The target is a ferritin/DPS domain-containing protein from Mycoplasmatota, possibly just one domain of it, with this sequence: MNKLNYLYTLQASLSVLSLKIKNAHWHLQGETFFEVHEELDKLHEEVSSFTDEVAEKLVMFDMLALGSYQEVLKQSLVSEVEAKHWSVKEVSTTFAHDLKVVLDFIGTLENIDFRVQPVLDEIVLMLHKKVWMFSKLSK

The starting design was a 65-residue minibinder: QSDDDREEEIEKLTLQLIEALRNGDQEGARKAIRALAELLLEMGYDDIDVIPEIFKLVNKIEELQ

The predicted pose of the binder on its target:
């Protein structure tokens, strides 16, 4: 197996997550709307920034980053969802789960390239914090 | 071996992966992933598709439970 294929998985998963976050951000309804609406915007900003960093790592290794929606959907660990209204509880459970899937995937990686490890460490810090935050949202 | 035997082995390993992830057992998860990856490569899956296919198996089994 290509030792950097996990970067494709990450780019794809973060890319799908990015649109899914916006879907929830645009269609949120219910109590605490203003706070949750803003937190989804912040999450989107962090996820989009890391998506760019992961894609650029691929390019730094003379690889092509994923460039189409079809490639992204094929490689993503995160499932897309059609447009719908989102409750705060759905936001809590959906994103706590999706973020944890990506976090757990990173935890299974072995022999990570030292030039990639710092980016993964930053992503792990973000994912772990957000899993906690979104898990508490519907308590 | 036969397609039925391979399918049963994949299901068994996928259940092992699910349990390892639920328990935070990183080494157990890594072992299950390696075994599943080897099987998928033998079946002709491309390298880049192996991990996404493993997680699709996880999702399918979790939906049935």
């Amino acid at each position: 197996m290509n030792k950097l294929n996990y970067l494709y998985t990450l780019q794809a998963s973060l890319s799908v997550l990015s649109l899914k976050i916006k879907n929830a951000h645009w269609h949120l309804q219910g109590e605490t709307f203003f706070e949750v609406h803003e937190e989804l915007d912040k999450l989107h900003e962090e996820v989009s920034s890391f998506t760019d960093e992961v894609a650029e790592k691929l390019v730094m290794f003379d690889m092509l980053a994923l460039g189409s929606y079809q490639e992204v959907l094929k490689q993503s660990l995160v499932s897309e969802v059609e447009a719908k209204h989102w409750s705060v509880k759905e936001v809590s459970t959906t994103f706590a789960h999706d973020l944890k899937v990506v976090l757990d995937f990173i935890g299974t990686l072995e022999n990570i390239d030292f030039r990639v490890q710092p980016v993964l460490d930053e992503i792990v810090l973000m994912l772990h914090k957000k899993v906690w935050m979104f898990s508490k949202l519907s308590k | 071996q036969s397609d039925d035997d391979r399918e049963e082995e994949i299901e068994k390993l996928t259940l092992q992966l699910i349990e390892a992830l639920r328990n935070g057992d990183q080494e157990g998860a890594r072992k299950a992933i390696r075994a599943l990856a080897e099987l998928l490569l033998e079946m002709g899956y491309d390298d880049i598709d192996v991990i996404p296919e493993i997680f699709k198996l996880v999702n399918k089994i979790e939906e049935l439970q």

The site was mostly helical surface bordered by loops. The binder's third helix lay against target residues Tyr8, Lys74, Gln75, Leu77, Val101 and Phe105 and reached the target's N-terminus. Its first helix touched target Asp104, and its second met target Gly107, Thr108 and Glu110. All structures and effects described here were computed, and none was measured in an experiment. Each design was made from the working design, meaning the best one up to that point.

Design 1 changed binder Asp47 to Ile, and predicted affinity decreased sharply. From the third helix, the aspartate had hydrogen-bonded to the backbone of target Met1 and Asn2. An isoleucine side chain cannot make such bonds, which may be why the binder could no longer be placed with confidence.

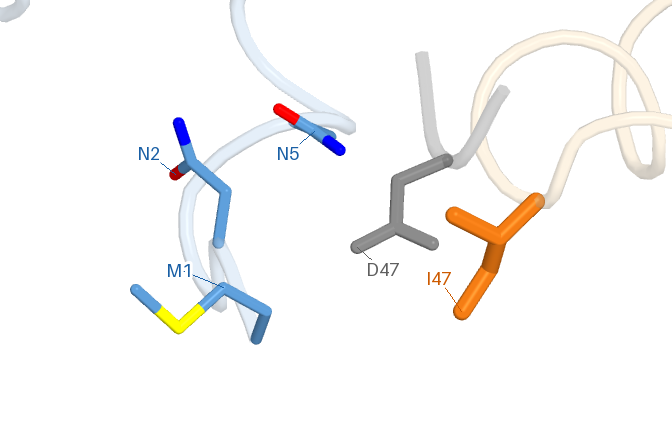
Asp47 to Ile, with the old side chain in gray, the new one in orange, and target Met1, Asn2 and Asn5 in blue. Each close-up shows one of several predicted models, with close polar atoms joined by dashes; a bond that most other predictions lack is treated as absent in the text.

Design 2 changed Ile33 to Val, and predicted binding was improved. Both side chains rested against target Thr108 from the second helix, but two hydrogen bonds appeared nearby, from binder Gln26 and Arg30 to the backbone of target Gly107 and Leu109, respectively. Removing one carbon may have let the helix settle more snugly. This became the working design.

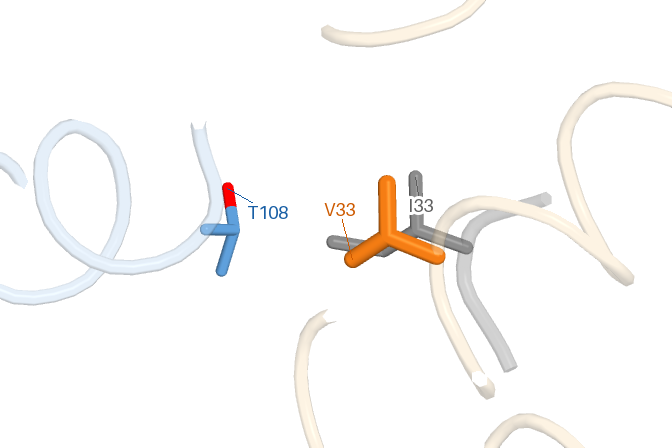
Ile33 to Val, beside target Thr108.

In design 3, Arg30 to Tyr had a strongly negative predicted effect. This second-helix arginine had lain along target Thr108 and Glu110 while bonding to the backbone of Gly107 and Leu109. The variant had no reliable binding mode, perhaps because a rigid ring cannot follow the path of a long, flexible, positive side chain.

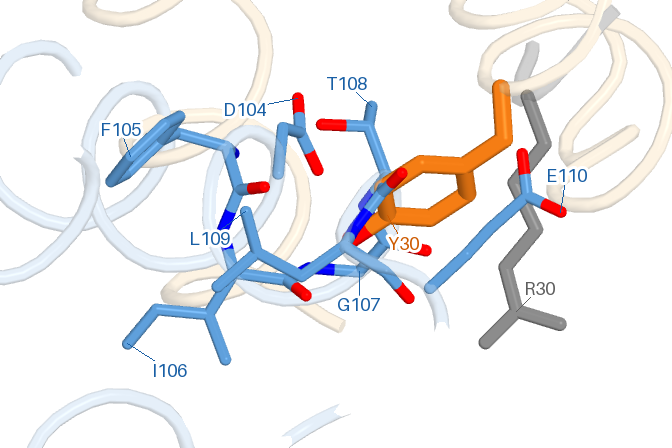
Arg30 to Tyr, overlaid on the earlier design's pose, near target Gly107, Thr108 and Glu110.

Design 4 took Leu21 to Tyr, and predicted binding was greatly reduced. Leucine had supplied the first helix's contact with target Asp104. Tyrosine adds both a ring and a hydroxyl, and with no dependable model of the complex, this design alone could not separate their effects.

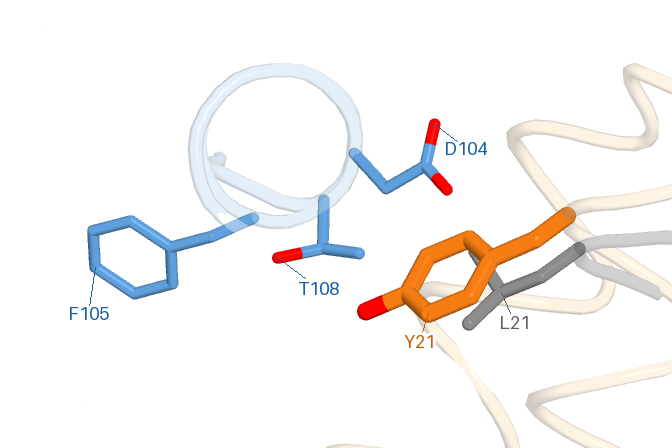
Leu21 to Tyr, with target Asp104, Phe105 and Thr108.

With Phe55 to His in design 5, predicted affinity fell steeply. The phenylalanine, on the third helix, had nestled against target Leu77 and Phe105. Histidine is smaller and more polar, probably a poor match for that hydrophobic patch, and the binder's placement became uncertain.

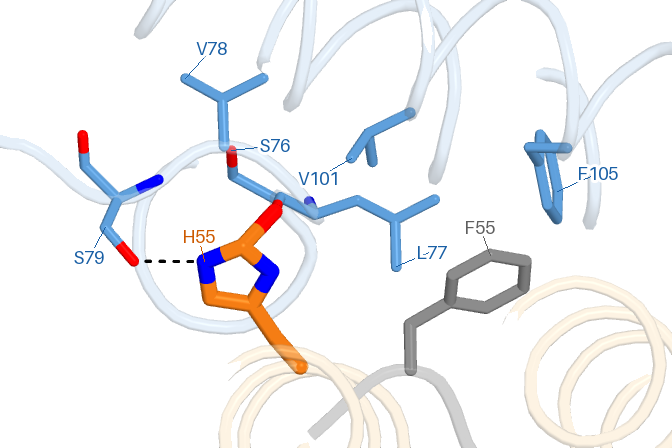
Phe55 to His, facing target Leu77, Val101 and Phe105.

Design 6 paired Ile48 to Leu with Pro52 to His, and predicted affinity decreased. On the third helix, residue 48 exchanged target Tyr8 and Gln75 for Asn5, while His52 stayed against Gln75 and added hydrogen bonds to the backbone of Lys74 and Gln75. Binder Phe55 also gained contact with target Asp104 and Thr108. However, binder Asp47 lost its bond to target Asn2, and binder Asp49 its links to Lys74 and Gln75. The rearrangement apparently cost more than the new contacts returned.

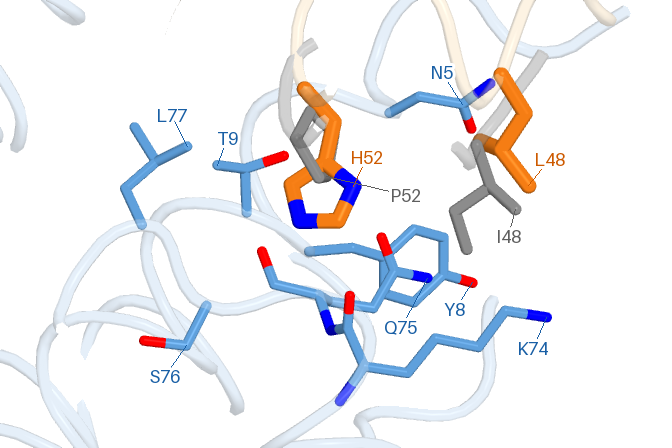
Ile48 to Leu and Pro52 to His, among target Asn5, Tyr8, Lys74 and Gln75.

Design 7, Arg30 to Trp, was expected to reduce affinity severely. Arginine's bonds to the backbone of target Gly107 and Leu109 were given up, and no convincing complex emerged. Together with the tyrosine result, this suggested that the position accommodates aromatic bulk poorly.

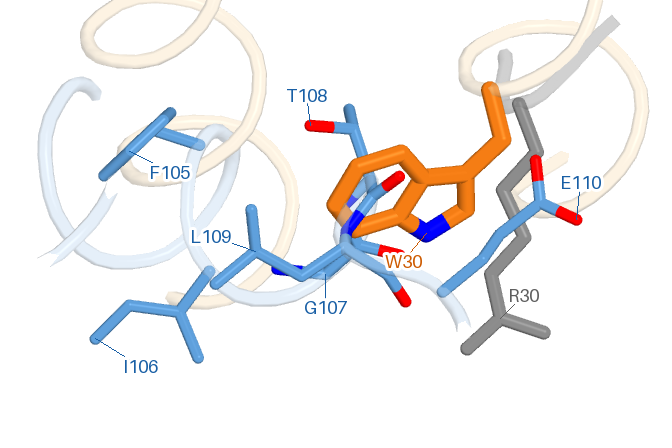
Arg30 to Trp, superimposed on the earlier pose, by target Gly107, Leu109 and Glu110.

Design 8 combined Gln26 to Asn, Val33 to Gln and Asp49 to Glu, and the predicted effect was strongly negative. The original residues had provided, in order, a hydrogen bond to target Gly107, packing against Thr108, and polar links to Lys74 and Gln75. The variant could not be positioned reliably, so the loss could not be traced to any one edit.

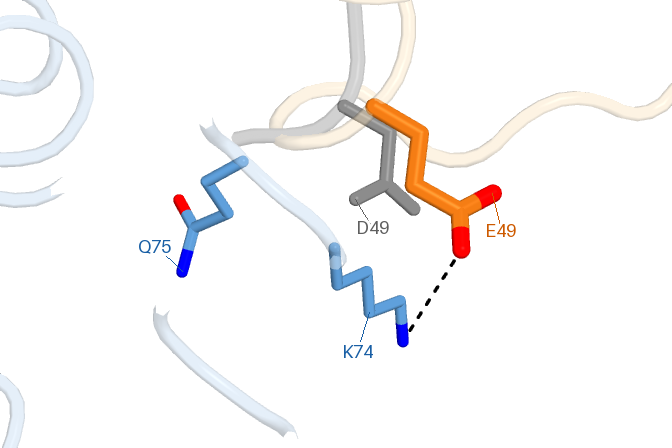
Asp49 to Glu, next to target Lys74 and Gln75.

Design 9 changed Asp49 to Leu, and predicted affinity increased. A salt bridge with target Lys74 and a hydrogen bond to Gln75 gave way to simple packing against Lys74, and binder Pro52 gained contact with target Leu77. Lysine has a long hydrocarbon stem, and covering it may have been worth more than a charge pair that competes with water. Leu49 joined Val33 in the working design.

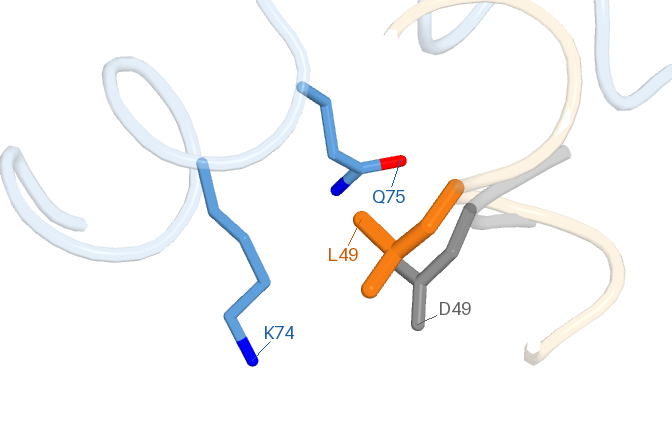
Asp49 to Leu, next to target Lys74 and Gln75.

Design 10 brought together Arg30 to Lys, Ile51 to Pro and Asn59 to Gln, and predicted binding was much reduced. Arg30 had bonded to the target backbone, Ile51 had leaned on target Phe105, and Asn59 had only grazed Leu77, His97 and Val101. No trustworthy complex remained. Proline lacks the backbone hydrogen that helices use, so a second one beside binder Pro52 was a plausible cause, though it was not tested alone.

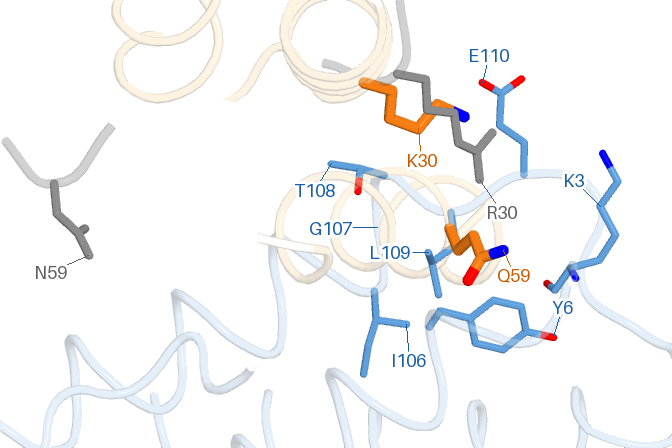
Arg30 to Lys and Asn59 to Gln, overlaid on the earlier pose, with target Lys3, Tyr6, Thr108 and Glu110.

In design 11, Leu21 to Arg, Gln26 to Asn and Ile48 to Phe produced a large decrease in predicted affinity. These edits touched all three helices, at their contacts with target Asp104, Gly107 and Gln75. Arginine might in principle pair with Asp104, but the model settled on no clear arrangement, leaving the cause unresolved.

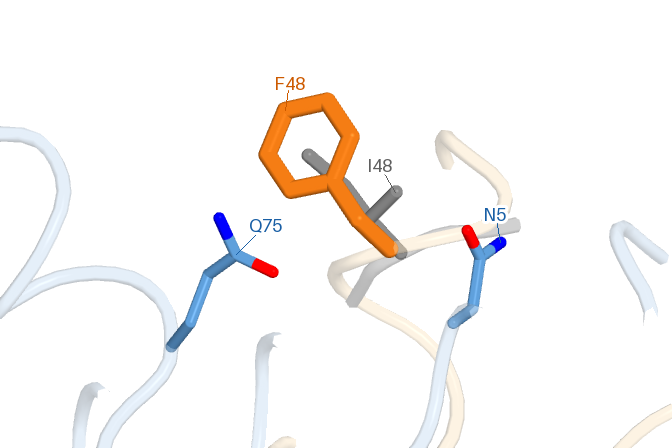
Ile48 to Phe, near target Asn5 and Gln75.

Design 12 combined Asp5 to Glu, Arg30 to Lys and Lys56 to Arg, and the predicted effect was positive. Binder residue 5 had no lasting target contact before or after. Lys30 lost arginine's backbone hydrogen bonds but still lay along target Thr108 and Glu110, so those bonds appeared dispensable. On the third helix, Arg56 hydrogen-bonded to the backbone of target Lys74, where Lys56 had made no consistent contact. That bond may have helped, although no edit was isolated. All three entered the working design.

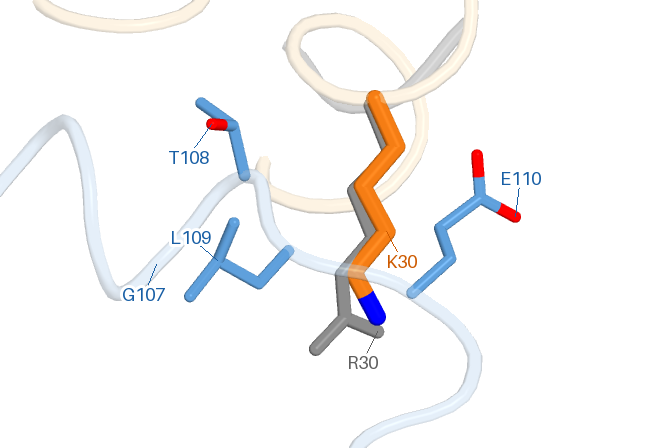
Arg30 to Lys, alongside target Gly107, Thr108, Leu109 and Glu110.

Design 13 changed Arg34 to Asn, Ile51 to Leu and Phe55 to Tyr, and predicted affinity dropped sharply. On the second helix, residue 34 went from a salt bridge with target Glu110 to a hydrogen bond. Residue 51 kept target Phe105 but traded Met1 for Tyr6, and Tyr55 retained Leu77 and Phe105. The lost charge pair or a hydroxyl in the hydrophobic patch could each have contributed.

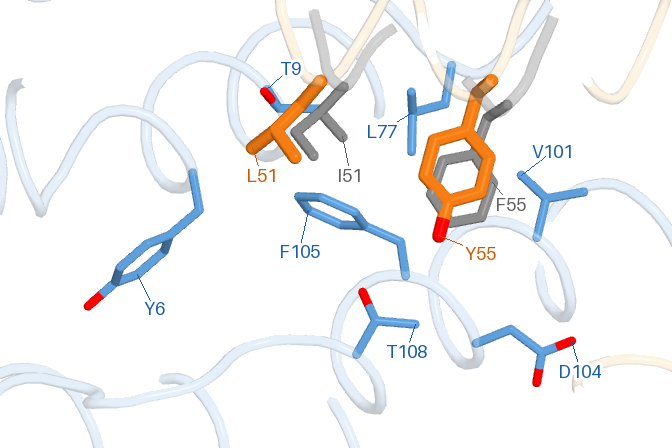
Ile51 to Leu and Phe55 to Tyr, with target Tyr6, Leu77, Val101 and Phe105.

Design 14, Arg34 to Ile with Arg56 to Gln, was expected to reduce affinity greatly. It removed both the arginine paired with target Glu110 and the one bonded to the backbone of Lys74. Losing polar anchors on both sides of the site may explain why the binder found no well-defined position.

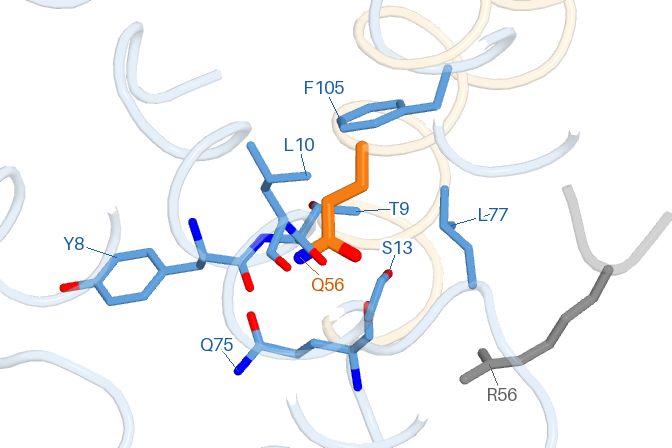
Arg56 to Gln, superimposed on the earlier pose, with target Tyr8, Gln75 and Leu77.

Design 15 tried Phe55 to His on the updated working design, and predicted binding was again far weaker. Phenylalanine had still been seated against target Leu77 and Phe105, and without it the complex was uncertain. The gains made elsewhere apparently could not compensate.

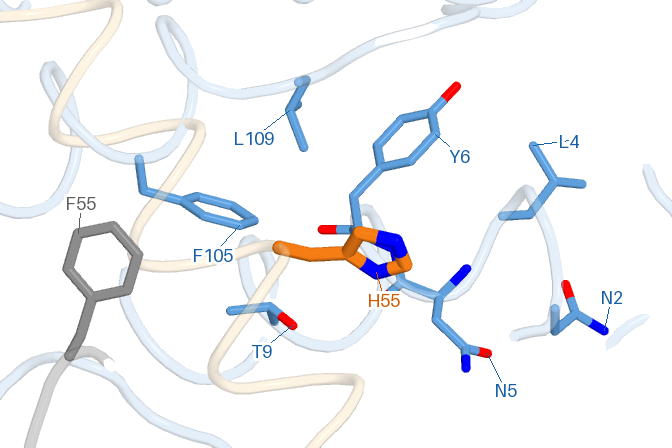
Phe55 to His, overlaid on the earlier pose, with target Asn5, Tyr6, Thr9 and Phe105.

With Arg34 to Glu and Ile48 to Val in design 16, predicted binding was reduced. Val48 preserved the contact with target Gln75, whereas Glu34 lost the salt bridge and no longer engaged the target consistently. Placing a negative charge near target Glu110 was the likelier cause, though the smaller valine may also have mattered.

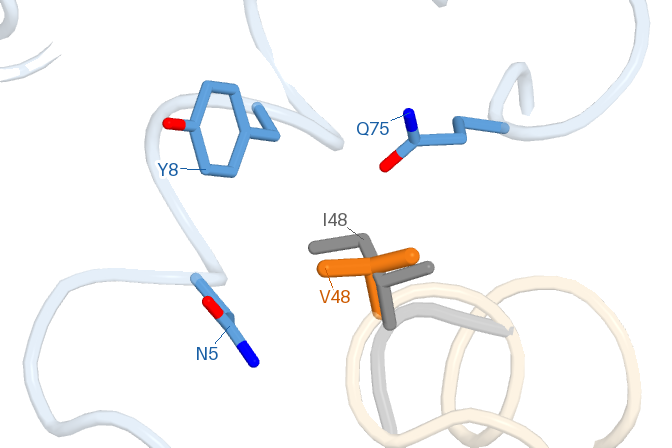
Ile48 to Val, beside target Asn5, Tyr8 and Gln75.

Design 17, Leu21 to Phe with Asn59 to Gln, was expected to enhance affinity. Phe21 kept target Asp104 and also reached Thr108, while binder Phe55 regained its starting contact with target Val101. Residue 59 stayed peripheral, now just brushing target Ser79. Broader packing by Phe21 was a reasonable but unproven explanation, and it suggested that tyrosine's earlier difficulty lay in the hydroxyl, although other residues had changed since. Both edits were carried forward.

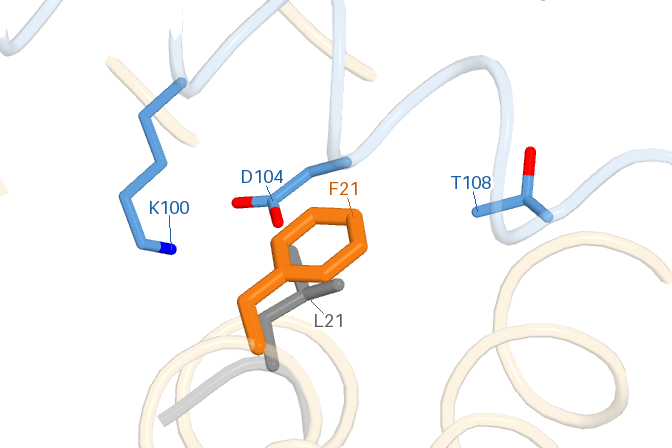
Leu21 to Phe, with target Lys100, Asp104 and Thr108.

Design 18 changed Lys30 to Asn and Phe55 to Asn, with a strongly negative predicted effect. Lysine had spanned target Thr108 and Glu110, and phenylalanine had covered Leu77, Val101 and Phe105. Short, polar asparagine probably could fill neither role, and no reliable binding mode was found.

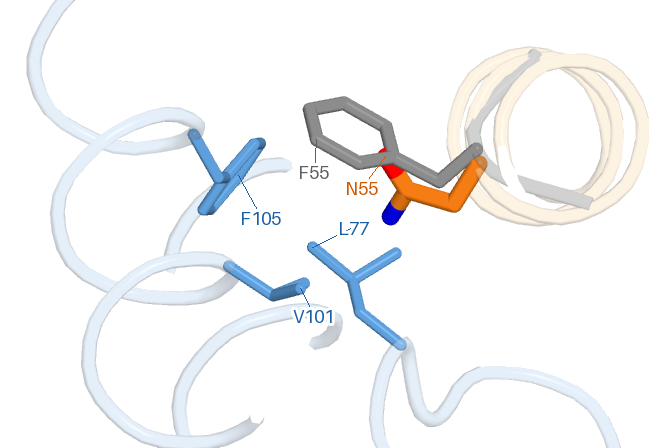
Phe55 to Asn, superimposed on the earlier pose, facing target Leu77, Val101 and Phe105.

In design 19, Ile51 to Met left predicted binding essentially unchanged. Methionine rested on target Phe105 as isoleucine had, suggesting some latitude in the shape of this hydrophobic side chain. The working design kept isoleucine.

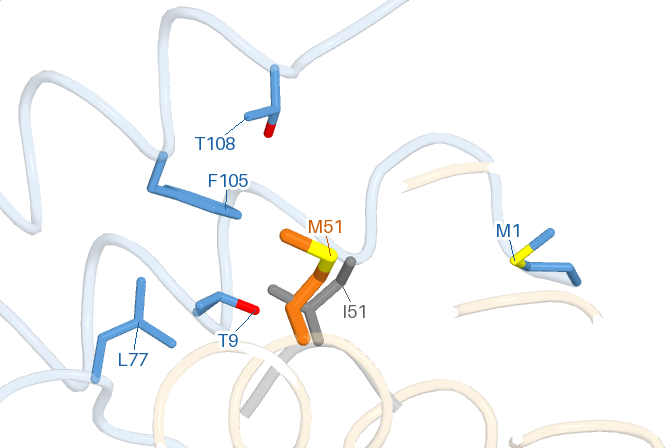
Ile51 to Met, near target Met1, Thr9 and Phe105.

The best design overall was design 17, with a confidently modelled interface and predicted binding far better than at the start. It carried Asp5 to Glu, Leu21 to Phe, Arg30 to Lys, Ile33 to Val, Asp49 to Leu, Lys56 to Arg and Asn59 to Gln, giving this sequence: QSDDEREEEIEKLTLQLIEAFRNGDQEGAKKAVRALAELLLEMGYDDILVIPEIFRLVQKIEELQ

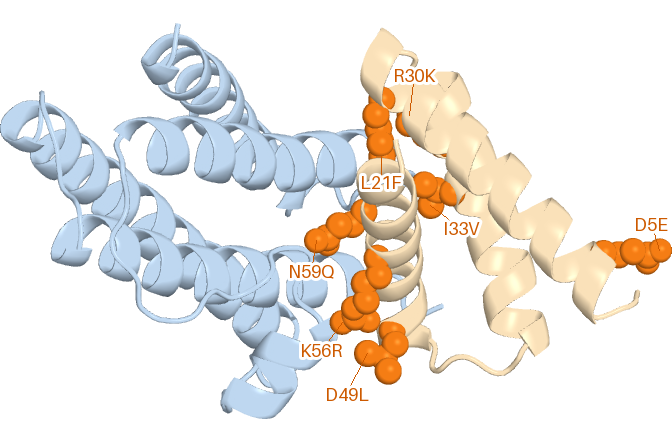
The whole final complex, with the target in pale blue, the binder in pale orange, and side chains that differ from the start as orange spheres.

Against this target, the predictions favor a hydrophobic center on the binder's third helix: Phe55 over target Leu77, Val101 and Phe105, with isoleucine or methionine at 51 against Phe105. Around it, they favor Ile48 and Pro52 against target Gln75, and leucine over aspartate at 49 against target Lys74. Polar side chains flank this patch, with Asp47 bonding near the target's N-terminus (to Asn5 in the best design) and Arg56 reaching the backbone of target Lys74.

Across the site, they favor surrounding target Thr108 with nonpolar Phe21, small Val33 and a long, positive residue at 30, while Gln26 bonds to the backbone of target Gly107 and Arg34 pairs with target Glu110. Single edits argue against histidine at binder position 55, aromatic rings at 30, tyrosine at 21 and isoleucine at 47. Combined edits argue more tentatively against other polar groups at 55, proline at 51, shortening Gln26 and removing the positive charge at 34.